# Interface review of a minibinder for an AIDA repeat-containing protein

The target was an AIDA repeat-containing protein from Enterobacteriaceae.

Target sequence: MNSSGTQNIYSAGNAISATINSSGTQNILSGGSASATVVNTGGFQHVSSGGTATGTKLSGGNQNVSSGGSAIAAEVYSGGKQTVYAGGTATETKLSGGTQNVSSGGVPLVLL

Starting minibinder sequence: SSSLRERQLSVEIPAGASRETIRERIRRLEEEFEAAAEEFRIPPEEVAAILRELSALASSMPTGAGPSRINVPLREQ

Modelled complex:
């Protein structure tokens, strides 16, 4: 767990059951994967091109899926937010009291 | 001649919604998006991707949960 730090996962790296708290960030980059991450209020998970997040639980936290990123079976609870940018993919999302944004156009600058 | 339009399409899924209600609300959003997509000149591949995400959500979203919101922010291409 990294309450205020940044975790970068790439090149066949895999994180399992991480917990991301306020001011924490998990970045899943090309070749990286994360399973069963919990993102609490104030935390962020960024899924970038070539990255995959499976089973993320957004318990007030935020998931951003950029172009080429893939989020599978995310669970979005009250206060949680999943944003899927153009070119990103969210499959089997369970929106259970939170918010999903499905954005067209404009690839946001990656500010990680 | 260079002013880009922005719009956010939204639907709320009421607390306790049935599968039928979820599908109906998302269908309304899809129809609104299809109409707006022509106005905003959204590329066809992005239109297809957004509709695919919305359709997938209609099937995967649990029934009977607290209120949820789905947004489709649009920016002229």

All structures and outcomes here were predicted by computer, and none was measured in an experiment.

## The binder's strands and tail

The first variant, V11F, was predicted to diminish binding. V11, in the binder's first strand, had no stable contact with the target, yet with phenylalanine there the complex could not be modelled reliably. The contacts did not explain this, although a larger ring may have disturbed the binder's own fold. The starting design remained the current lead.

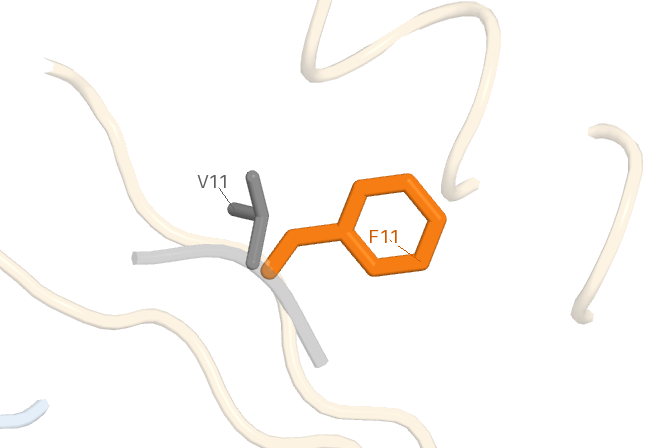
V11F with the old side chain in gray and the new one in orange; target residues, blue in close-ups, were too distant to be drawn. The close-ups each come from a single predicted structure, whose polar contacts are dashed; the text goes by what most predictions agree on, which may be fewer bonds.

Together, V72A and Q77A were predicted to diminish binding sharply, and neither was kept. V72, in the second strand, had only grazed the target's V102, while Q77, at the end of the tail, had brushed its S104 and G105. The variant had no dependable placement on the target. Such light contacts hardly accounted for the loss, and the two substitutions could not be judged separately.

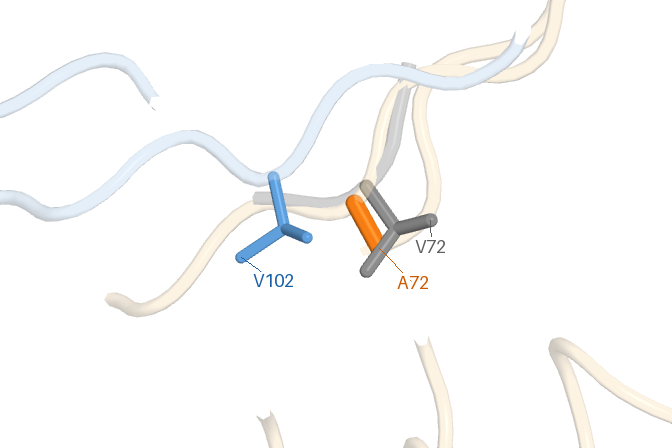
V72A beside the target's V102, with the variant laid onto the earlier design's pose.

## The second helix and the pairing strand

L57S was predicted to boost binding and became the current lead. In the binder's second helix, L57 had rested against the target's T93 and L95. Serine gave up that packing and formed a hydrogen bond with the target's Q100, which the binder had previously held through backbone pairing. A polar partner for this glutamine apparently outweighed the lost hydrophobic contact.

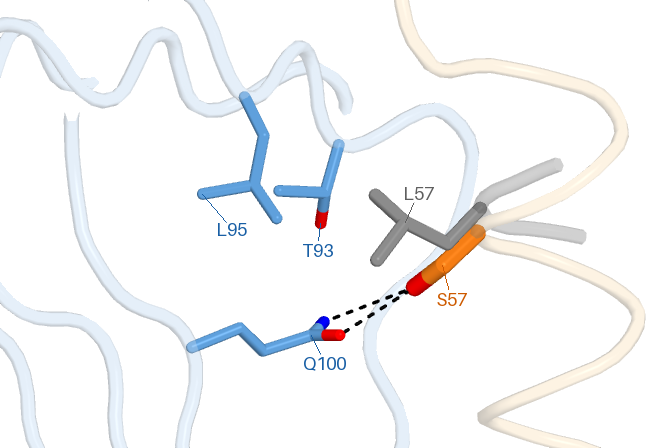
L57S with the target's T93, L95 and Q100.

Combining E53F with R69A greatly diminished predicted binding, so the current lead stood. The helix residue E53 had lain against the target's V84, T89, A90 and V102 and made a hydrogen bond to the A90 backbone. R69, in the second strand, had paired backbone to backbone with the target's G98 and Q100. No trustworthy complex emerged for the variant. A phenylalanine side chain could not have supplied the bond to A90, and alanine tends to favor helices over strands, so either change may have contributed.

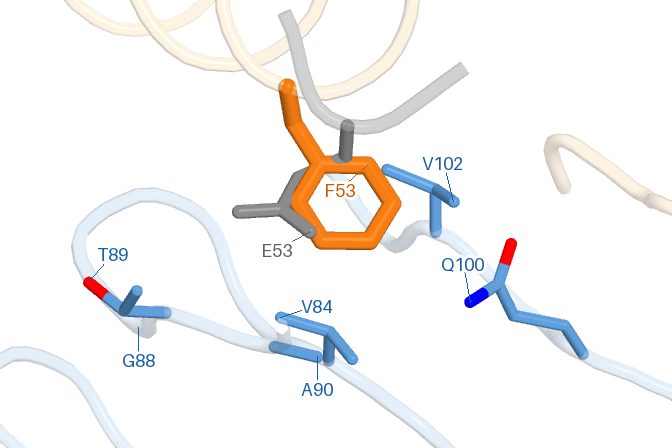
E53F among the target's V84, T89, A90, Q100 and V102.

R69K and P73N, both in the second strand, were predicted to boost binding, and both were carried forward. K69 preserved the backbone pairing with the target's G98 and Q100. Where P73 had simply leaned on the target's S103, N73 kept that contact, added a hydrogen bond to it and paired with the backbone of the target's V102 and S104. The binder's R75 also gained a backbone hydrogen bond to that same S104.

Proline lacks the amide hydrogen needed for full strand pairing, so replacing it plausibly let the pairing run farther along the target. The contacts pointed to P73N, but it was never tested alone.

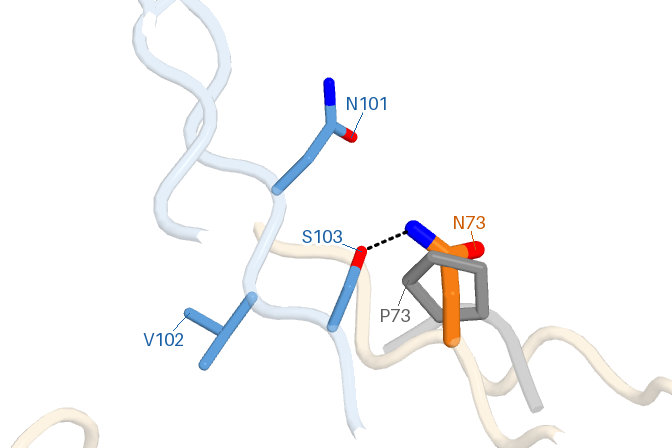
P73N alongside the target's N101, V102 and S103.

At the same positions, K69I with N73H was predicted to diminish binding substantially and was dropped. Both residues retained their backbone pairing, and I69 added packing against the target's T99. H73 still touched the target's S103 but lost the hydrogen bond to it, while the binder's E53 lost contact with the target's V102. Histidine may have fitted this polar site less well than asparagine, though isoleucine could have shared the blame. Intact backbone pairing was evidently not enough.

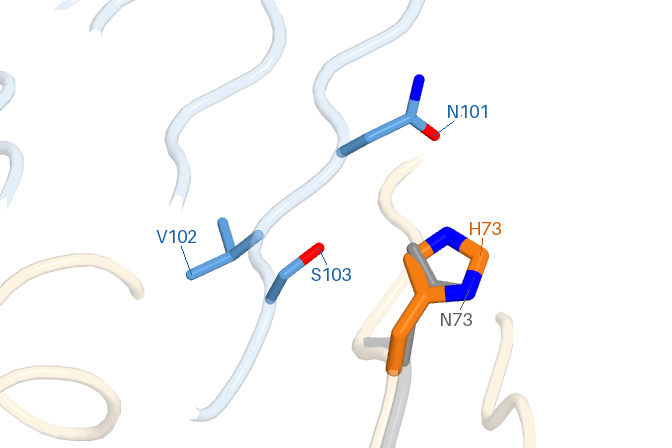
N73H alongside the target's N101, V102 and S103.

Predicted binding was also greatly diminished by L74H with R75T, and the current lead was unchanged. At this end of the second strand, L74 had made only glancing contact with the target's S104, to which R75 had formed a backbone hydrogen bond. The variant could not be positioned with confidence. Since threonine could in principle make the same backbone bond, the old contacts left the cause unclear.

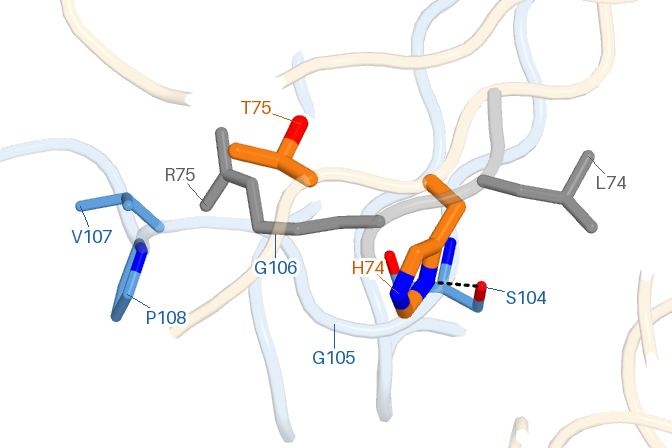
L74H and R75T near the target stretch from S104 to P108.

On its own, I70H was predicted to diminish binding severely and was not adopted. I70, in the second strand, had packed against the target's L95. Histidine still reached that leucine, but the binder's S68 lost its hydrogen bond to the target's G97 backbone, and the binder's E53 no longer packed against the target's A90. A polar ring was probably a poor partner for leucine, and accommodating it may have unsettled the other contacts.

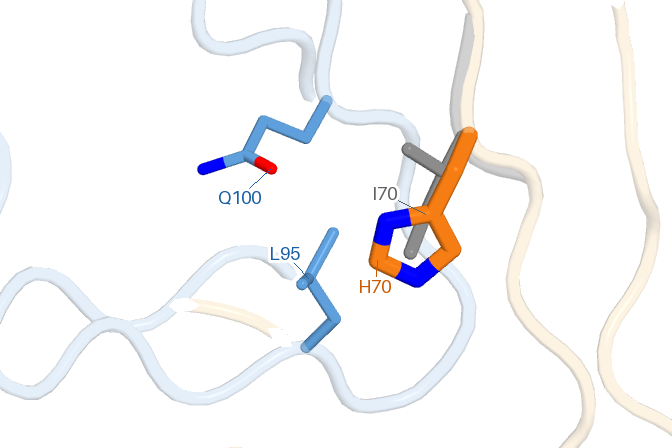
I70H with the target's L95 and Q100.

## The helix face along target residues T93 to S104

The variant carrying E53N and S57L was predicted to boost binding and became the current lead. N53 gave up glutamate's hydrogen bond to the target's A90 backbone and its packing against A90 and V102, bonding instead to the target's Q100. Position 57, back to its original leucine, released Q100 and again met the target's T93 and L95. The binder's P62 also picked up contact with the target's S96.

The substitutions appeared complementary. Serine had provided a partner for Q100 at the cost of packing, and with asparagine taking over that role from a helical turn away, the binder could have both.

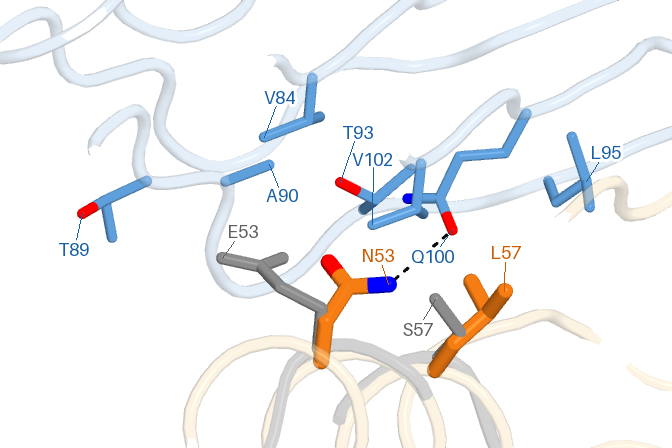
E53N and S57L with target residues including A90, T93, L95, Q100 and V102.

I50T diminished predicted binding and was set aside. From the second helix, I50 had sat against the target's V102 and S104, whereas the smaller, more polar threonine scarcely reached either. The binder's R75 gained backbone pairing with the target's S104, but this apparently did not make up for the weaker nonpolar packing.

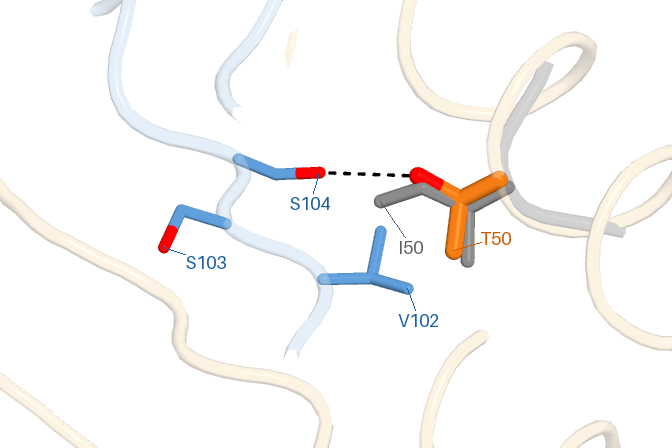
I50T facing the target's V102, S103 and S104.

Pairing L57H with N73S was likewise predicted to diminish binding, leaving the current lead in place. H57 kept contact with the target's T93 and both touched and hydrogen-bonded to its Q100, but lost its L95. S73 preserved the strand pairing without the hydrogen bond to the target's S103. The binder's S60 also lost its hold on the target's E92 and T93, as did P62 on the target's S96. With N53 already serving Q100, a second partner may have been worth little, although the cost could not be assigned to either substitution.

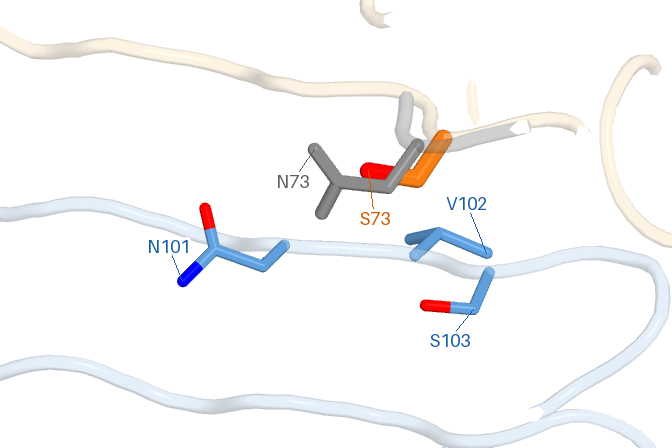
N73S next to the target's N101, V102 and S103.

## Around the target's S104 and S96

I42L with L74K was predicted to diminish binding by a wide margin, and neither was retained. I42, in the loop before the second helix, had rested on the target's S104, while L42 only skimmed the target's V107. In the strand, K74 exchanged leucine's faint contact with S104 for packing against the target's P108 and L109. The binder shifted, and its N73 stopped packing against the target's S103. The new contacts seemed to reflect a less favorable placement.

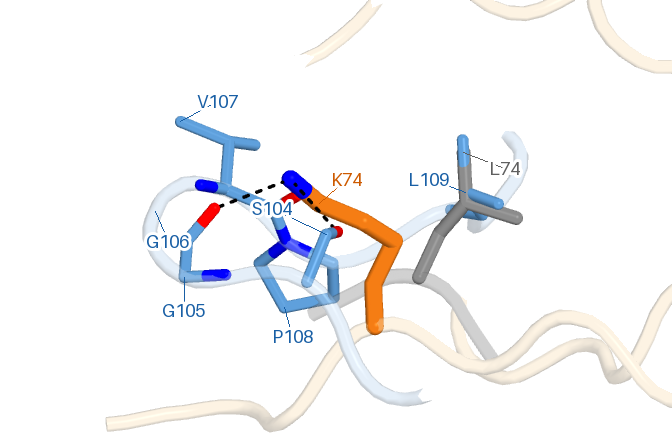
L74K with the target stretch from S104 to L109.

Two helix substitutions, E46P and I50L, together diminished predicted binding greatly and were discarded. E46 had touched the target's A86 and hydrogen-bonded to its G105 backbone, but proline did neither and only brushed its S104. L50 met the target's V102 and S104 as isoleucine had. Elsewhere, the binder's F33 replaced its I42 against S104, and its S60 lost contact with the target's E92. The missing hydrogen bond and proline's tendency to distort helices made E46P the likelier cause, without clearing I50L.

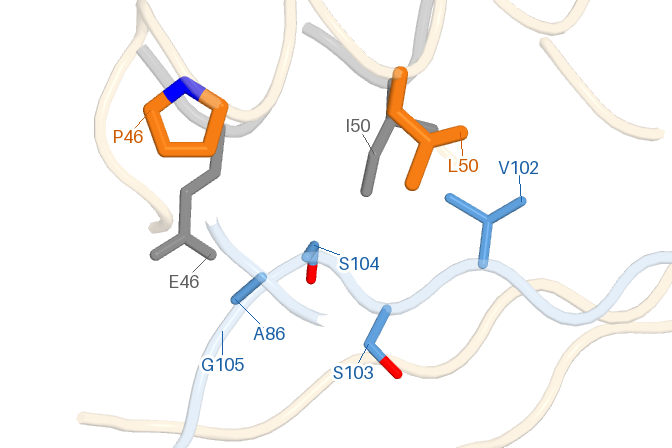
E46P and I50L with the target's A86 and V102 to G105.

The combination of I50F and A65G was predicted to diminish binding steeply, and the current lead stayed. I50 had packed against the target's V102 and S104, and A65, in the loop after the helix, against its S96. The variant yielded no reliable bound arrangement. Phenylalanine may have been too bulky for its site, while glycine removed a contacting methyl group and may have loosened the loop.

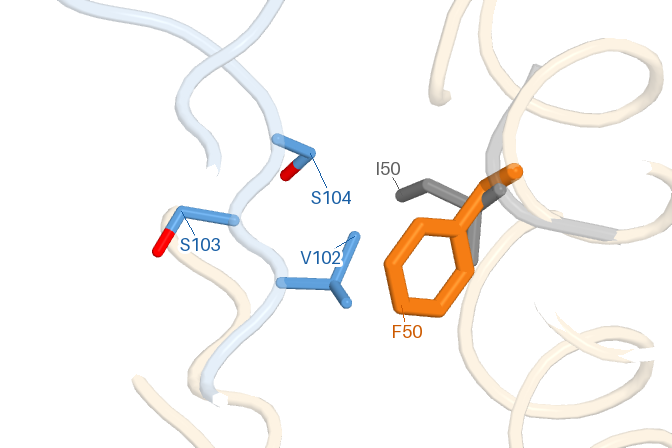
I50F near the target's V102, S103 and S104, with the variant laid onto the earlier design's pose.

M61E with N71D strongly diminished predicted binding and was not carried forward. The loop residue M61 had lain against the target's L95, whereas glutamate found no lasting contact. In the strand, D71 kept its backbone pairing with the target's Q100 and V102 and still touched N101, but no longer hydrogen-bonded to it.

The binder's K69 gained contact with the target's T99, and N73 gained a hydrogen bond to the target's N101. However, S60 lost its packing against the target's E92, and P62 came away from the target's K94 and S96. A charge beside the hydrophobic L95 may have displaced the loop, and aspartate's lack of a side-chain donor may have added to the cost.

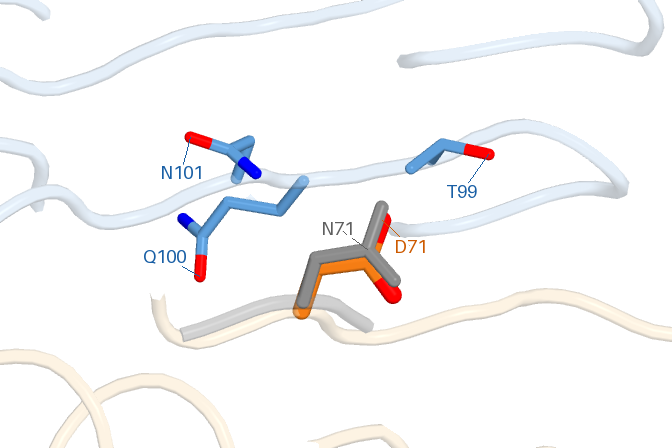
N71D opposite the target's T99, Q100 and N101.

The single substitution I42W was predicted to diminish binding heavily and was rejected. Tryptophan kept this loop position's contact with the target's S104 and extended it to G105, while the binder's S68 gained a hydrogen bond to the target's L95 backbone. These gains did not explain the outcome, though the large ring may have been hard to accommodate.

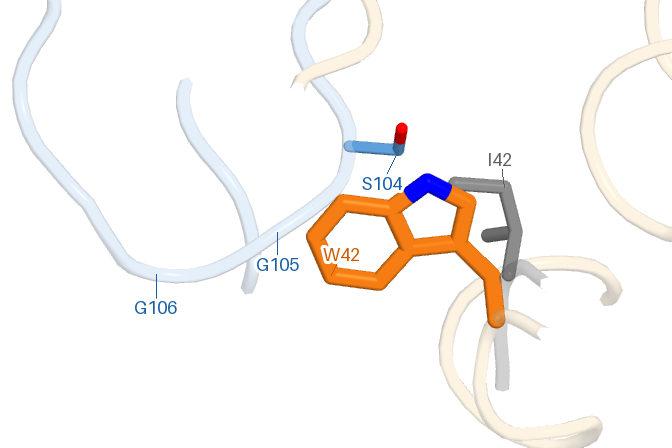
I42W beside the target's S104, G105 and G106.

## The target's S96 to Q100 segment

A65Q with P67E left predicted binding essentially unchanged, so the current lead was retained. Both lay in the loop leading into the second strand. Q65 touched the target's S96 as alanine had, and E67, like proline, only grazed the target's G97 and G98. These positions seemed exposed enough to accept longer polar side chains without benefiting from them.

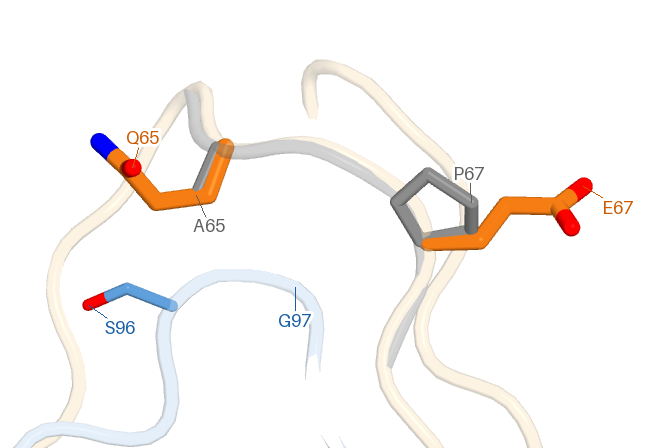
A65Q and P67E near the target's S96 and G97.

N53A was predicted to diminish binding sharply and was not kept. Alanine removed the helix's hydrogen bond to the target's Q100 and made no stable contact in its place, and the binder's P62 lost contact with the target's S96. As a single substitution, it supported the inference that a polar partner for Q100 mattered.

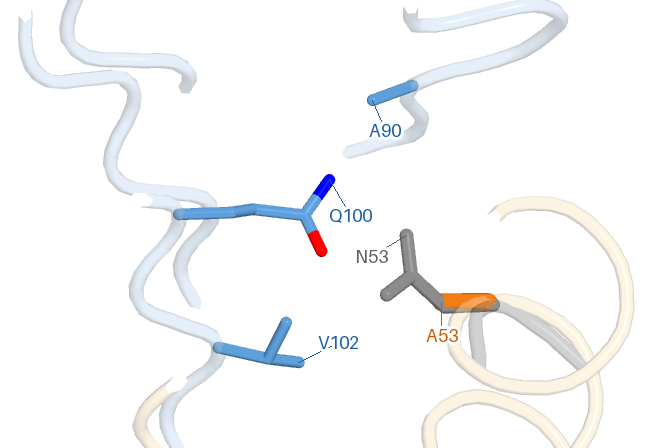
N53A with the target's A90, Q100 and V102.

## The whole interface

The best design overall carried E53N, R69K and P73N, with position 57 returned to leucine. It was predicted to bind far better than the starting design, and its interface was modelled with confidence.

Final minibinder sequence: SSSLRERQLSVEIPAGASRETIRERIRRLEEEFEAAAEEFRIPPEEVAAILRNLSALASSMPTGAGPSKINVNLREQ

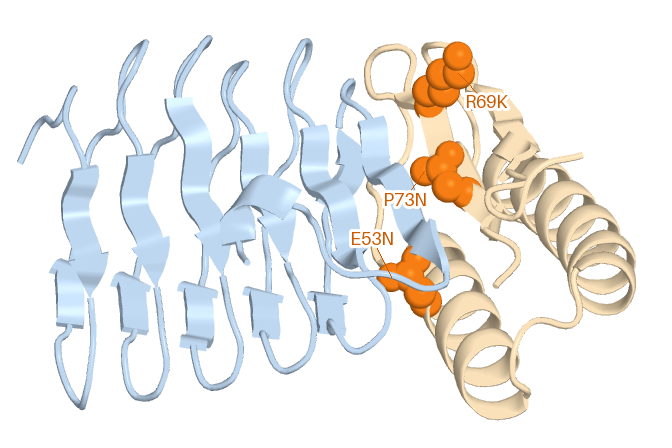
The final complex, with the target in pale blue, the binder in pale orange and the side chains changed from the start as orange spheres.

The predictions favored a binder strand paired along the target's G98 to S104 through binder positions 69, 71 and 73. Asparagine suited 71 and 73, where it added hydrogen bonds to the target's N101 and S103. They also favored a polar helix residue reaching the target's Q100, with the best combination being N53 alongside L57. Nonpolar L57, M61 and I70 covered the target's L95, while isoleucine at 50 met its V102 and S104, and isoleucine at 42 met its S104. The binder's E46, S60 and S68 supplied hydrogen bonds to the target's backbone, and positions 65 and 67 appeared tolerant of polar replacements.

The clearest predicted liabilities were histidine at 70, threonine at 50, alanine at 53 and large aromatic rings at 11 or 42. Paired substitutions argued less directly against proline at 46 or 73, negative charge at 61 or 71, and aromatic rings at 50 or 53. Every variant that altered V11, V72 or L74 fared worse despite their scant contact with the target, so the predictions favored keeping those aliphatic residues as well.